A lysine on an exposed loop marks this site on the bacterial glycine cleavage system H protein. It is the residue that carries the protein's lipoyl cofactor. The structures and effects described here all come from a prediction model and may not reflect real binding.

Target sequence: MVELEKLRFTKTHEWLRVEGDIGYIGITDHAQKEITDVVFVELPSVGKELPKGQEAAVVESVKAAFSLYAPVSGKVVKANDAIEKDPSLVNKSPYEDGWLYALEIKDKSEIDALLTYNGYLEFIKEGEH

Starting minibinder: SMLEKFEAYMNSGLSEAEKERAERYAVDLLRALIAAFIRVEGRKPTRRDMAELRDITIATVIDYFKAQQ

Computed backbone of the complex, before any changes:
Amino acid sequence: MVELEKLRFTKTHEWLRVEGDIGYIGITDHAQKEITDVVFVELPSVGKELPKGQEAAVVESVKAAFSLYAPVSGKVVKANDAIEKDPSLVNKSPYEDGWLYALEIKDKSEIDALLTYNGYLEFIKEGEH
Amino acid sequence: SMLEKFEAYMNSGLSEAEKERAERYAVDLLRALIAAFIRVEGRKPTRRDMAELRDITIATVIDYFKAQQ
């Protein structure tokens, strides 16, 4: 039940869902298709301070490791335990159950610099032939 | 690289069913190796550990399927 138009997106394929002062983060449907079956996820520790753009998580497949970066500055308040138990949730439900971690957002003005869903779709189309 | 060898093997004339079977073995074997790693080493794999586990997985799957021929 996620309205994609309410999400913000990065060029490194993270999405951000803002709920008050908390931002939930995961990877896009486009990214999980390119990664294929996710077998392991490295999540940030609760309490870690992340400046915008800092590497925060890693998603692993048979093919490679894919680094994920904090879309906004914040402090990690939650890591999704369900993902650690079943990394395939990233594939099955990238925008809902497959969220990775949540931040207490430090600077909400950073949200405005992120792509809308349509902006993200245009971005990934430009990366194709 | 081992990934390049896997891609070459997958493109070596396998049917779509054979490709799917090889991919399923690769995914499930890697998941099993990660679980075994955590149980035996008592820690999560680093990125270097993961790269090694991927290489072992791919090599094993290629050898297993070639031995079936």

On the target, that lysine is Lys63. Nearby, Val39, Phe40 and Val62 offer nonpolar surface, bordered by the acidic Asp37, Glu55, Glu60 and Glu84. The binder has three helices and meets the site mainly with the second and third.

## Design 1: position 58

The predicted outcome of isoleucine 58 to tyrosine is a loss of binding. On the binder's third helix, Ile58 rests against target Val62. Tyrosine keeps that contact and adds a hydrogen bond to the valine's backbone, so the contacts do not explain the loss. The starting sequence remains the working design.

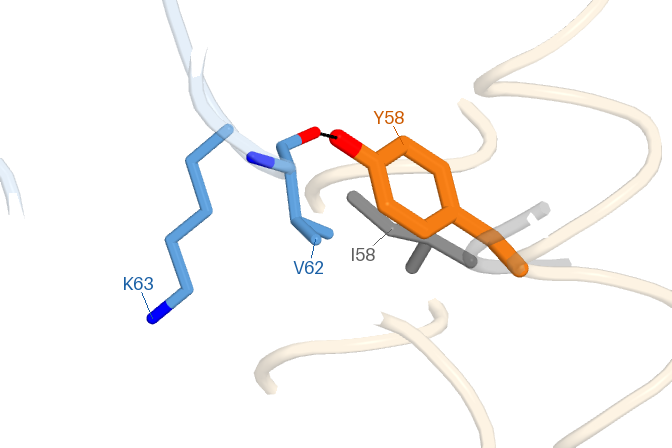
Isoleucine 58 to tyrosine near Val62 and Lys63, with the old side chain gray, the new one orange and target residues blue. Only one of the repeated predictions is pictured each time, with dashes for its possible hydrogen bonds; only those that persist from model to model count as bonds in the text.

## Design 2: position 55

If the binder is edited by changing aspartate 55 to arginine, it is predicted to bind about as strongly. Neither side chain at this third-helix position steadily touches the target, which probably explains why reversing the charge matters so little. Asp55 stays.

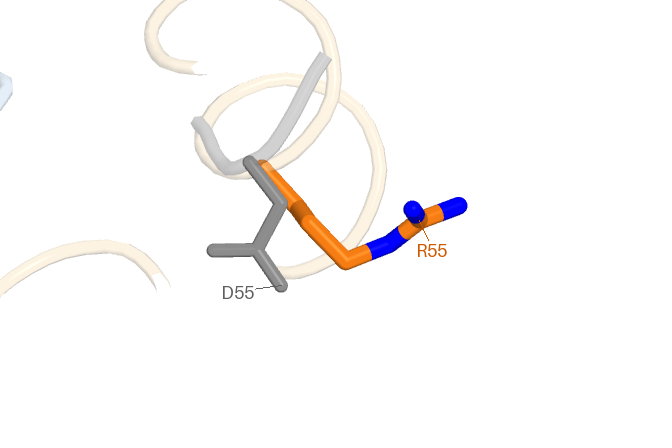
Aspartate 55 to arginine, with no target residue close enough to show.

## Design 3: position 23

Assuming the binder acquires glutamate 23 to tyrosine, the complex is expected to be more stable. Glu23, on the second helix, has no lasting target contact. Tyrosine lies against target Asp37 and hydrogen-bonds to its side chain, its backbone and neighboring Thr36. A neutral ring with a hydroxyl donor plausibly suits this acidic loop better than another carboxylate. This becomes the working design.

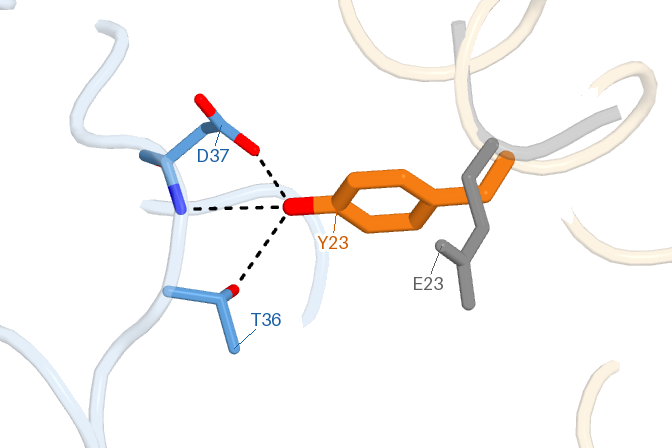
Glutamate 23 to tyrosine beside target Thr36 and Asp37.

## Design 4: positions 23, 27 and 30

The variant with tyrosine 23 to methionine, valine 27 to threonine and leucine 30 to serine shows much poorer predicted binding. Along the second helix, Met23 gives up the hydrogen bonds to target Thr36 and Asp37. Thr27 gains one to Asp37, but both it and Ser30 lose target Val62. Thinner nonpolar cover may add to the cost of losing the tyrosine. None is kept.

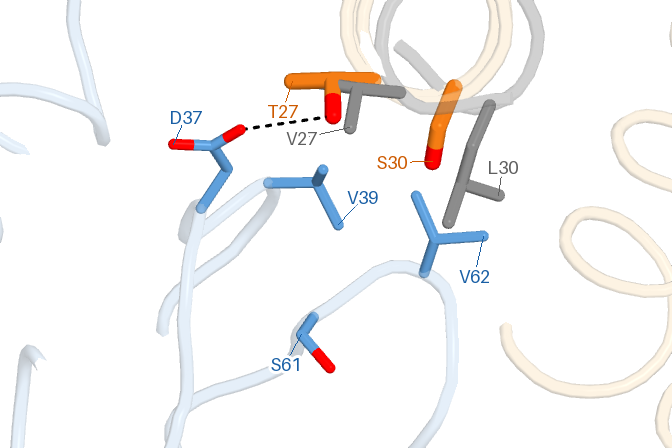
Valine 27 to threonine and leucine 30 to serine near target Asp37, Val39 and Val62.

## Design 5: positions 27, 30 and 50

The predicted outcome of valine 27 to tyrosine, leucine 30 to tyrosine and methionine 50 to histidine is a large loss of binding. Tyr27 trades target Val62 for Val38 and Val39, Tyr30 adds Ser61, and His50 keeps methionine's partners, Phe40 and Glu60. Binder Pro45, however, leaves Phe40. The rings may be too bulky for the interface center, though no single mutation can be blamed. All are dropped.

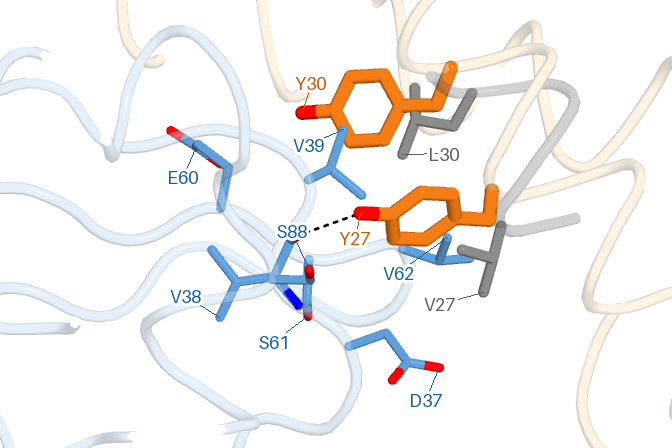
Valine 27 and leucine 30, each to tyrosine, near target Asp37, Val38, Val39, Ser61 and Val62.

## Design 6: position 54

If arginine 54 is changed to methionine, the binder is expected to bind far less strongly. From the third helix, Arg54 forms a salt bridge with target Glu60 and hydrogen-bonds to the backbone of Ser61, Val62 and Ala64. Methionine can do neither and only touches Val62, while binder Ala26 and Leu30 slip off that valine. Arginine appears to anchor the loop, and it stays.

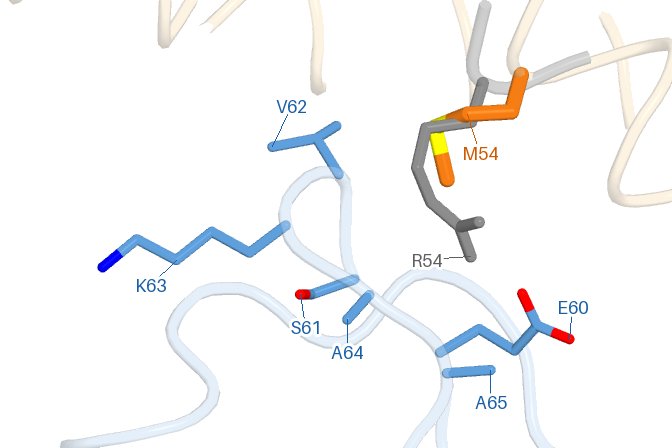
Arginine 54 to methionine beside the target stretch from Glu60 to Ala65.

## Design 7: positions 8, 25 and 55

Assuming the binder acquires alanine 8 to arginine, tyrosine 25 to lysine and aspartate 55 to asparagine, the modelled complex is about as stable as before. These positions, one on each helix, make no steady target contact before or after. Extra positive charge without a partner seems to offer little, and the working design stands.

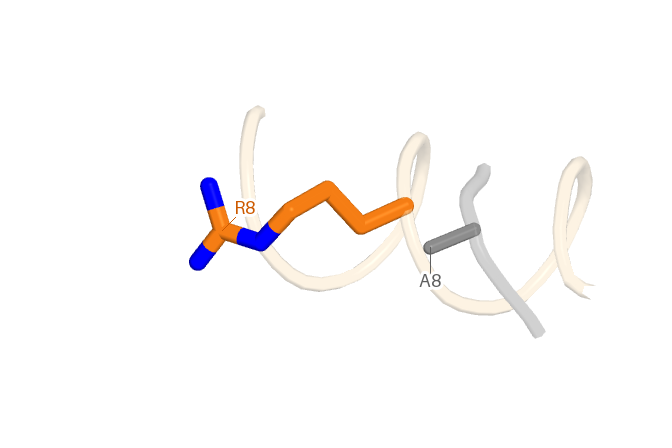
Alanine 8 to arginine, with no target residue within drawing range.

## Design 8: positions 3, 47 and 54

The variant with leucine 3 to isoleucine, arginine 47 to isoleucine and arginine 54 to phenylalanine shows much poorer computed binding. Ile3 only grazes target Lys63, where leucine rested. Ile47 and Phe54 touch target Glu42 and Val62 respectively, but forfeit the salt bridges to Glu55 and Glu60. Losing Arg54 is a likely contributor, given design 6. The set is discarded.

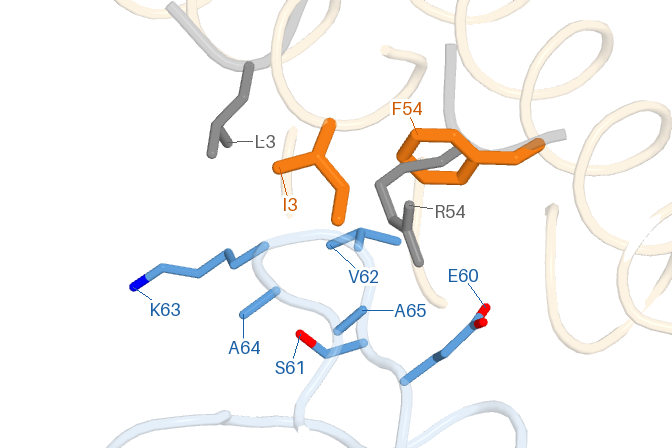
Arginine 54 to phenylalanine and leucine 3 to isoleucine around target Glu60, Val62 and Lys63.

## Design 9: positions 3, 23 and 34

The predicted outcome of leucine 3 to valine, tyrosine 23 to lysine and isoleucine 34 to tryptophan is a large loss of binding. Val3 still meets target Lys63, but Lys23 scarcely reaches Asp37 despite their opposite charges. Trp34 keeps target Phe40 and loses Val39, while binder Val27 and Leu30 leave Val62. Together the mutations seem to unseat the second helix, and none carries forward.

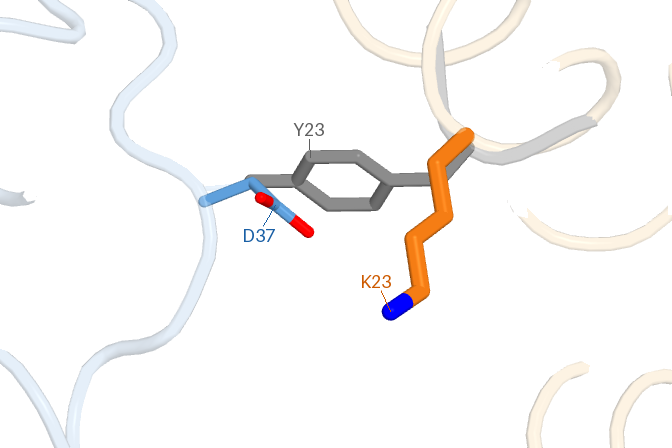
Tyrosine 23 to lysine near target Asp37, with the old binder overlaid on the new pose.

## Design 10: position 23

If tyrosine 23 is changed to asparagine, the binder is predicted to bind less strongly. Asparagine still hydrogen-bonds to target Asp37, but loses the packing against it and the bonds to its backbone and Thr36. Tyrosine's reach and flat surface probably matter alongside its polarity, so it stays.

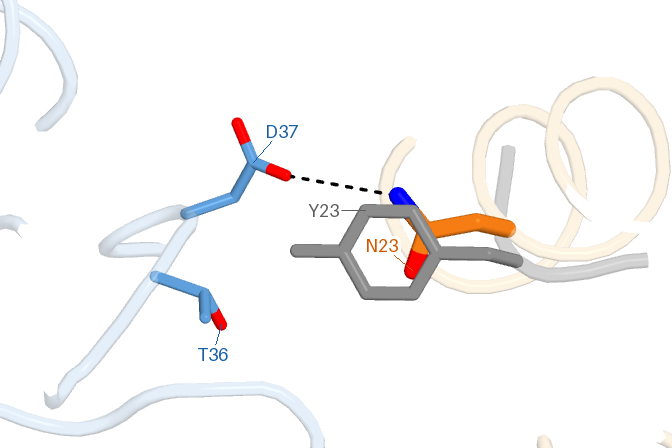
Tyrosine 23 to asparagine beside target Thr36 and Asp37.

## Design 11: positions 3, 38 and 58

Assuming the binder acquires leucine 3 to lysine, isoleucine 38 to lysine and isoleucine 58 to tyrosine, the complex is expected to be more stable. On the first helix, Lys3 replaces packing on target Lys63 with a hydrogen bond to its backbone. Lys38 reaches target Phe40, which isoleucine did not, displacing binder Lys44 from that contact in the model. Tyr58 turns a glancing touch on target Val62 into packing and a backbone hydrogen bond.

Tyr58 alone was unfavorable in design 1, so its value may depend on context, or the lysines may supply the gain. All three enter the working design.

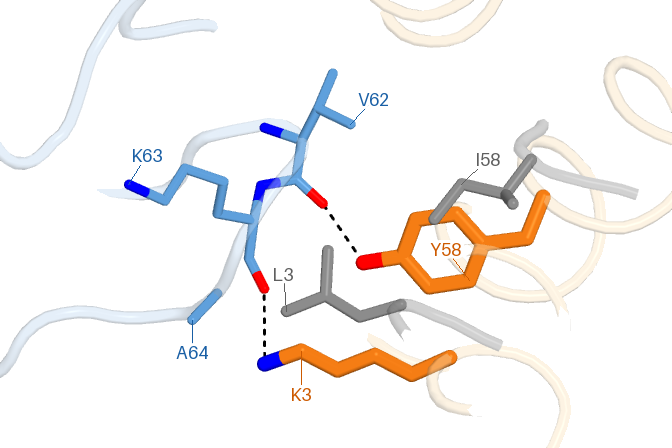
Isoleucine 58 to tyrosine and leucine 3 to lysine around target Val62, Lys63 and Ala64.

## Design 12: position 54

The arginine 54 to aspartate variant shows poorer predicted binding. The salt bridge to target Glu60 gives way to neighboring negative charges, and the hydrogen bond to the Ser61 backbone disappears. Binder Ile34 and Lys38 also leave target Phe40. As with methionine, the missing arginine contacts are the likely cause, here with possible repulsion. Arg54 is retained.

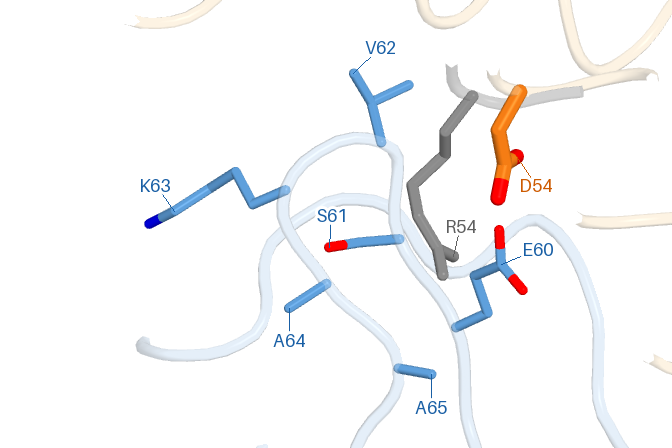
Arginine 54 to aspartate beside target Glu60 and the residues through Ala65.

## Design 13: positions 23, 44 and 50

The computed outcome of tyrosine 23 to asparagine, lysine 44 to arginine and methionine 50 to asparagine is a loss of binding. Asn23 now only brushes target Asp37. Arg44, in the loop before the third helix, trades a salt bridge with target Glu84 for contact with Phe40 and the Val41 backbone. Asn50 hydrogen-bonds to target Glu60 but leaves Phe40. Asn23 was already unfavorable alone, so the others' effects are unclear. None is adopted.

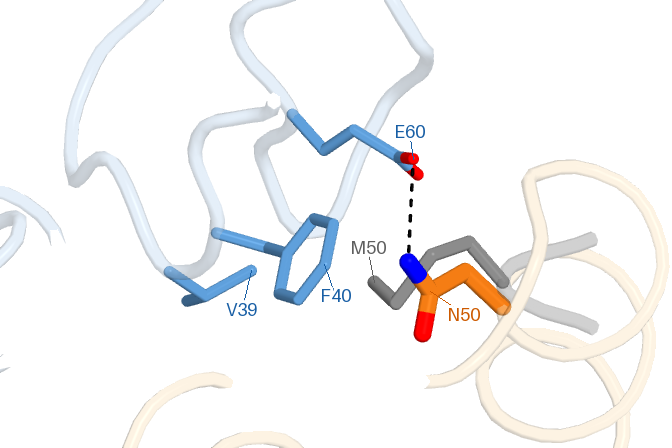
Methionine 50 to asparagine near target Val39, Phe40 and Glu60.

## Design 14: position 45

If proline 45 is changed to leucine, the binder is expected to bind less strongly. Both residues lie against target Phe40, but with leucine, binder Ile34 loses that ring and Lys44 loses target Glu84. Proline's rigidity may hold the binder's loop in a useful shape. Pro45 stays.

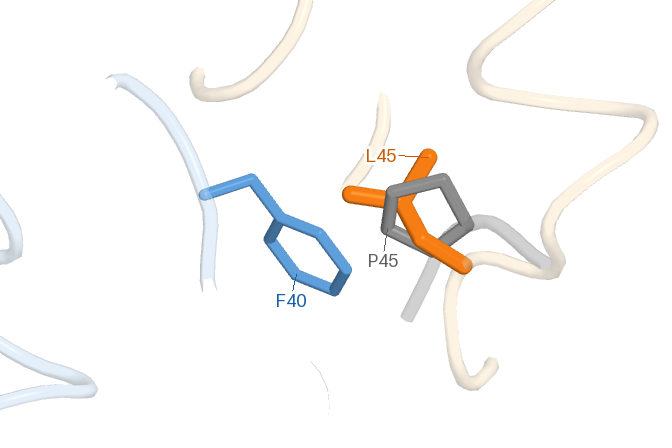
Proline 45 to leucine against target Phe40.

## Design 15: positions 26, 44 and 45

Assuming the binder acquires alanine 26 to methionine, lysine 44 to tyrosine and proline 45 to tyrosine, the complex is predicted to be far less stable. The original residues meet target Val62, Glu84 and Phe40 respectively. The variant cannot be placed reliably, so its contacts are unknown and crowding is only a guess. The working design is unchanged.

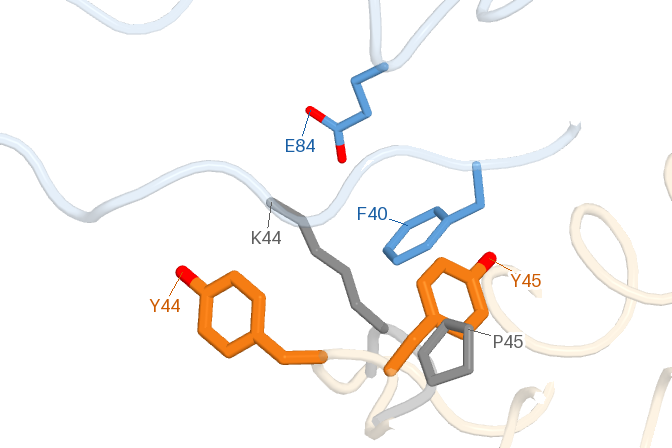
Lysine 44 and proline 45, each to tyrosine, near target Phe40 and Glu84.

## Design 16: position 6

The phenylalanine 6 to tryptophan variant shows essentially unchanged predicted binding. Phe6, on the first helix, has no steady target contact, and the larger ring only skims target Val62, apparently too lightly to matter. Phe6 stays.

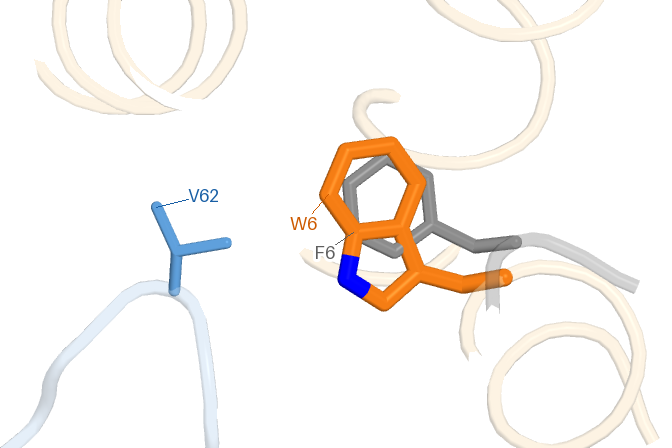
Phenylalanine 6 to tryptophan near target Val62.

## Design 17: positions 3, 23 and 47

The predicted outcome of lysine 3 to tyrosine, tyrosine 23 to glutamine and arginine 47 to leucine is a large loss of binding. Tyr3 loses the hydrogen bond to the target's Lys63 backbone, Gln23 loses those to Thr36 and Asp37, and Leu47 cannot form a salt bridge with Glu55. Only faint contacts replace them. The losses probably add up, and the mutations are set aside.

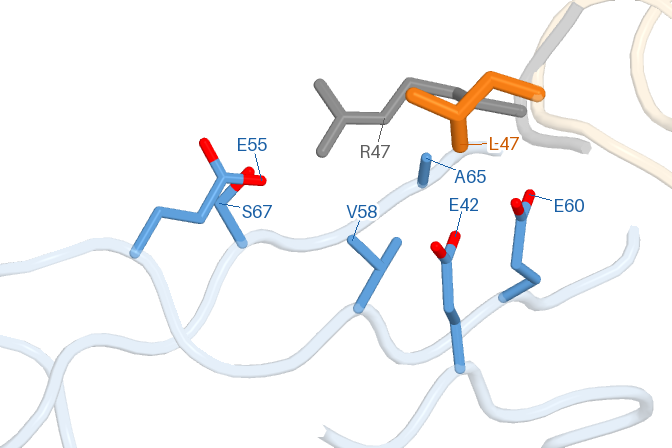
Arginine 47 to leucine among target Glu42, Glu55, Val58, Glu60 and Ala65.

## Design 18: position 46

If threonine 46 is changed to serine, the binder is expected to bind about as strongly. Neither residue at this loop position steadily contacts the target. Nearby, binder Lys44 gains target Phe40 and Arg47 loses Ala65, with little net effect. Thr46 stays.

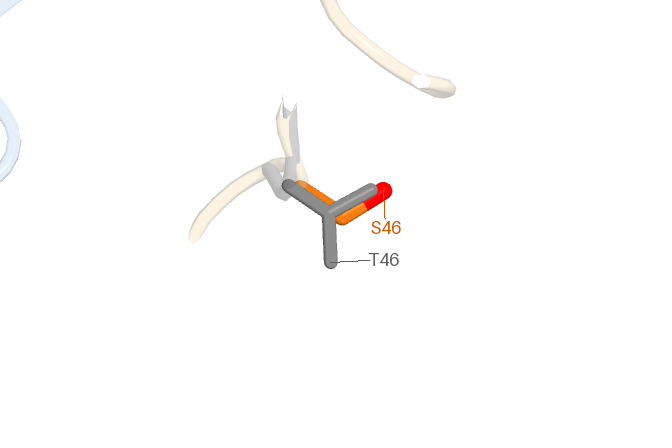
Threonine 46 to serine, with no target residue near enough to appear.

## What the target wants

The best design overall is design 11, which carries Lys3, Tyr23, Lys38 and Tyr58. It has a confidently modelled interface and is predicted to bind far better than the start.

Final sequence: SMKEKFEAYMNSGLSEAEKERAYRYAVDLLRALIAAFKRVEGRKPTRRDMAELRDITYATVIDYFKAQQ

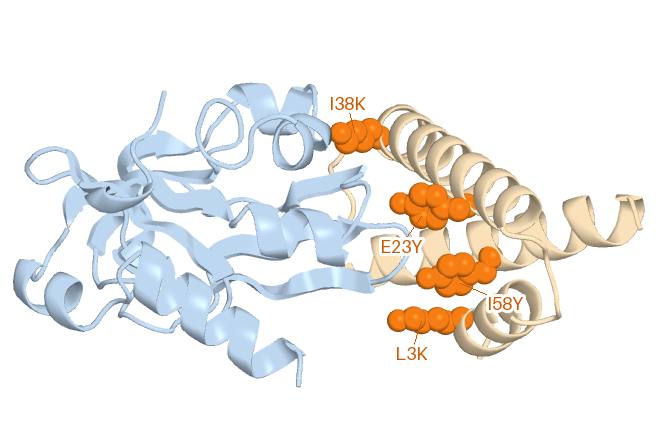
The final complex, with the target pale blue, the binder pale orange and side chains that differ from the start as orange spheres.

The predictions most clearly favor arginine at binder position 54, pairing with target Glu60 and the adjoining backbone, and tyrosine at 23, bonding to target Thr36 and Asp37. Proline at 45 is preferred over leucine beside target Phe40.

Evidence from combined mutations favors modest nonpolar side chains at binder positions 26, 27, 30 and 34, and methionine at 50, covering target Val39, Phe40 and Val62. It also supports Lys44 and Arg47 facing target Glu84 and Glu55. Binder Lys3, Lys38 and Tyr58 are favored as a set, reaching the target's lysine loop and Phe40.

The predictions argue against replacing either anchor, putting negative charge beside target Glu60, or filling the nonpolar center with bulky rings or small polar groups. Mutations at binder positions 6, 8, 25, 46 and 55, which have little or no target contact, offer no clear predicted gain.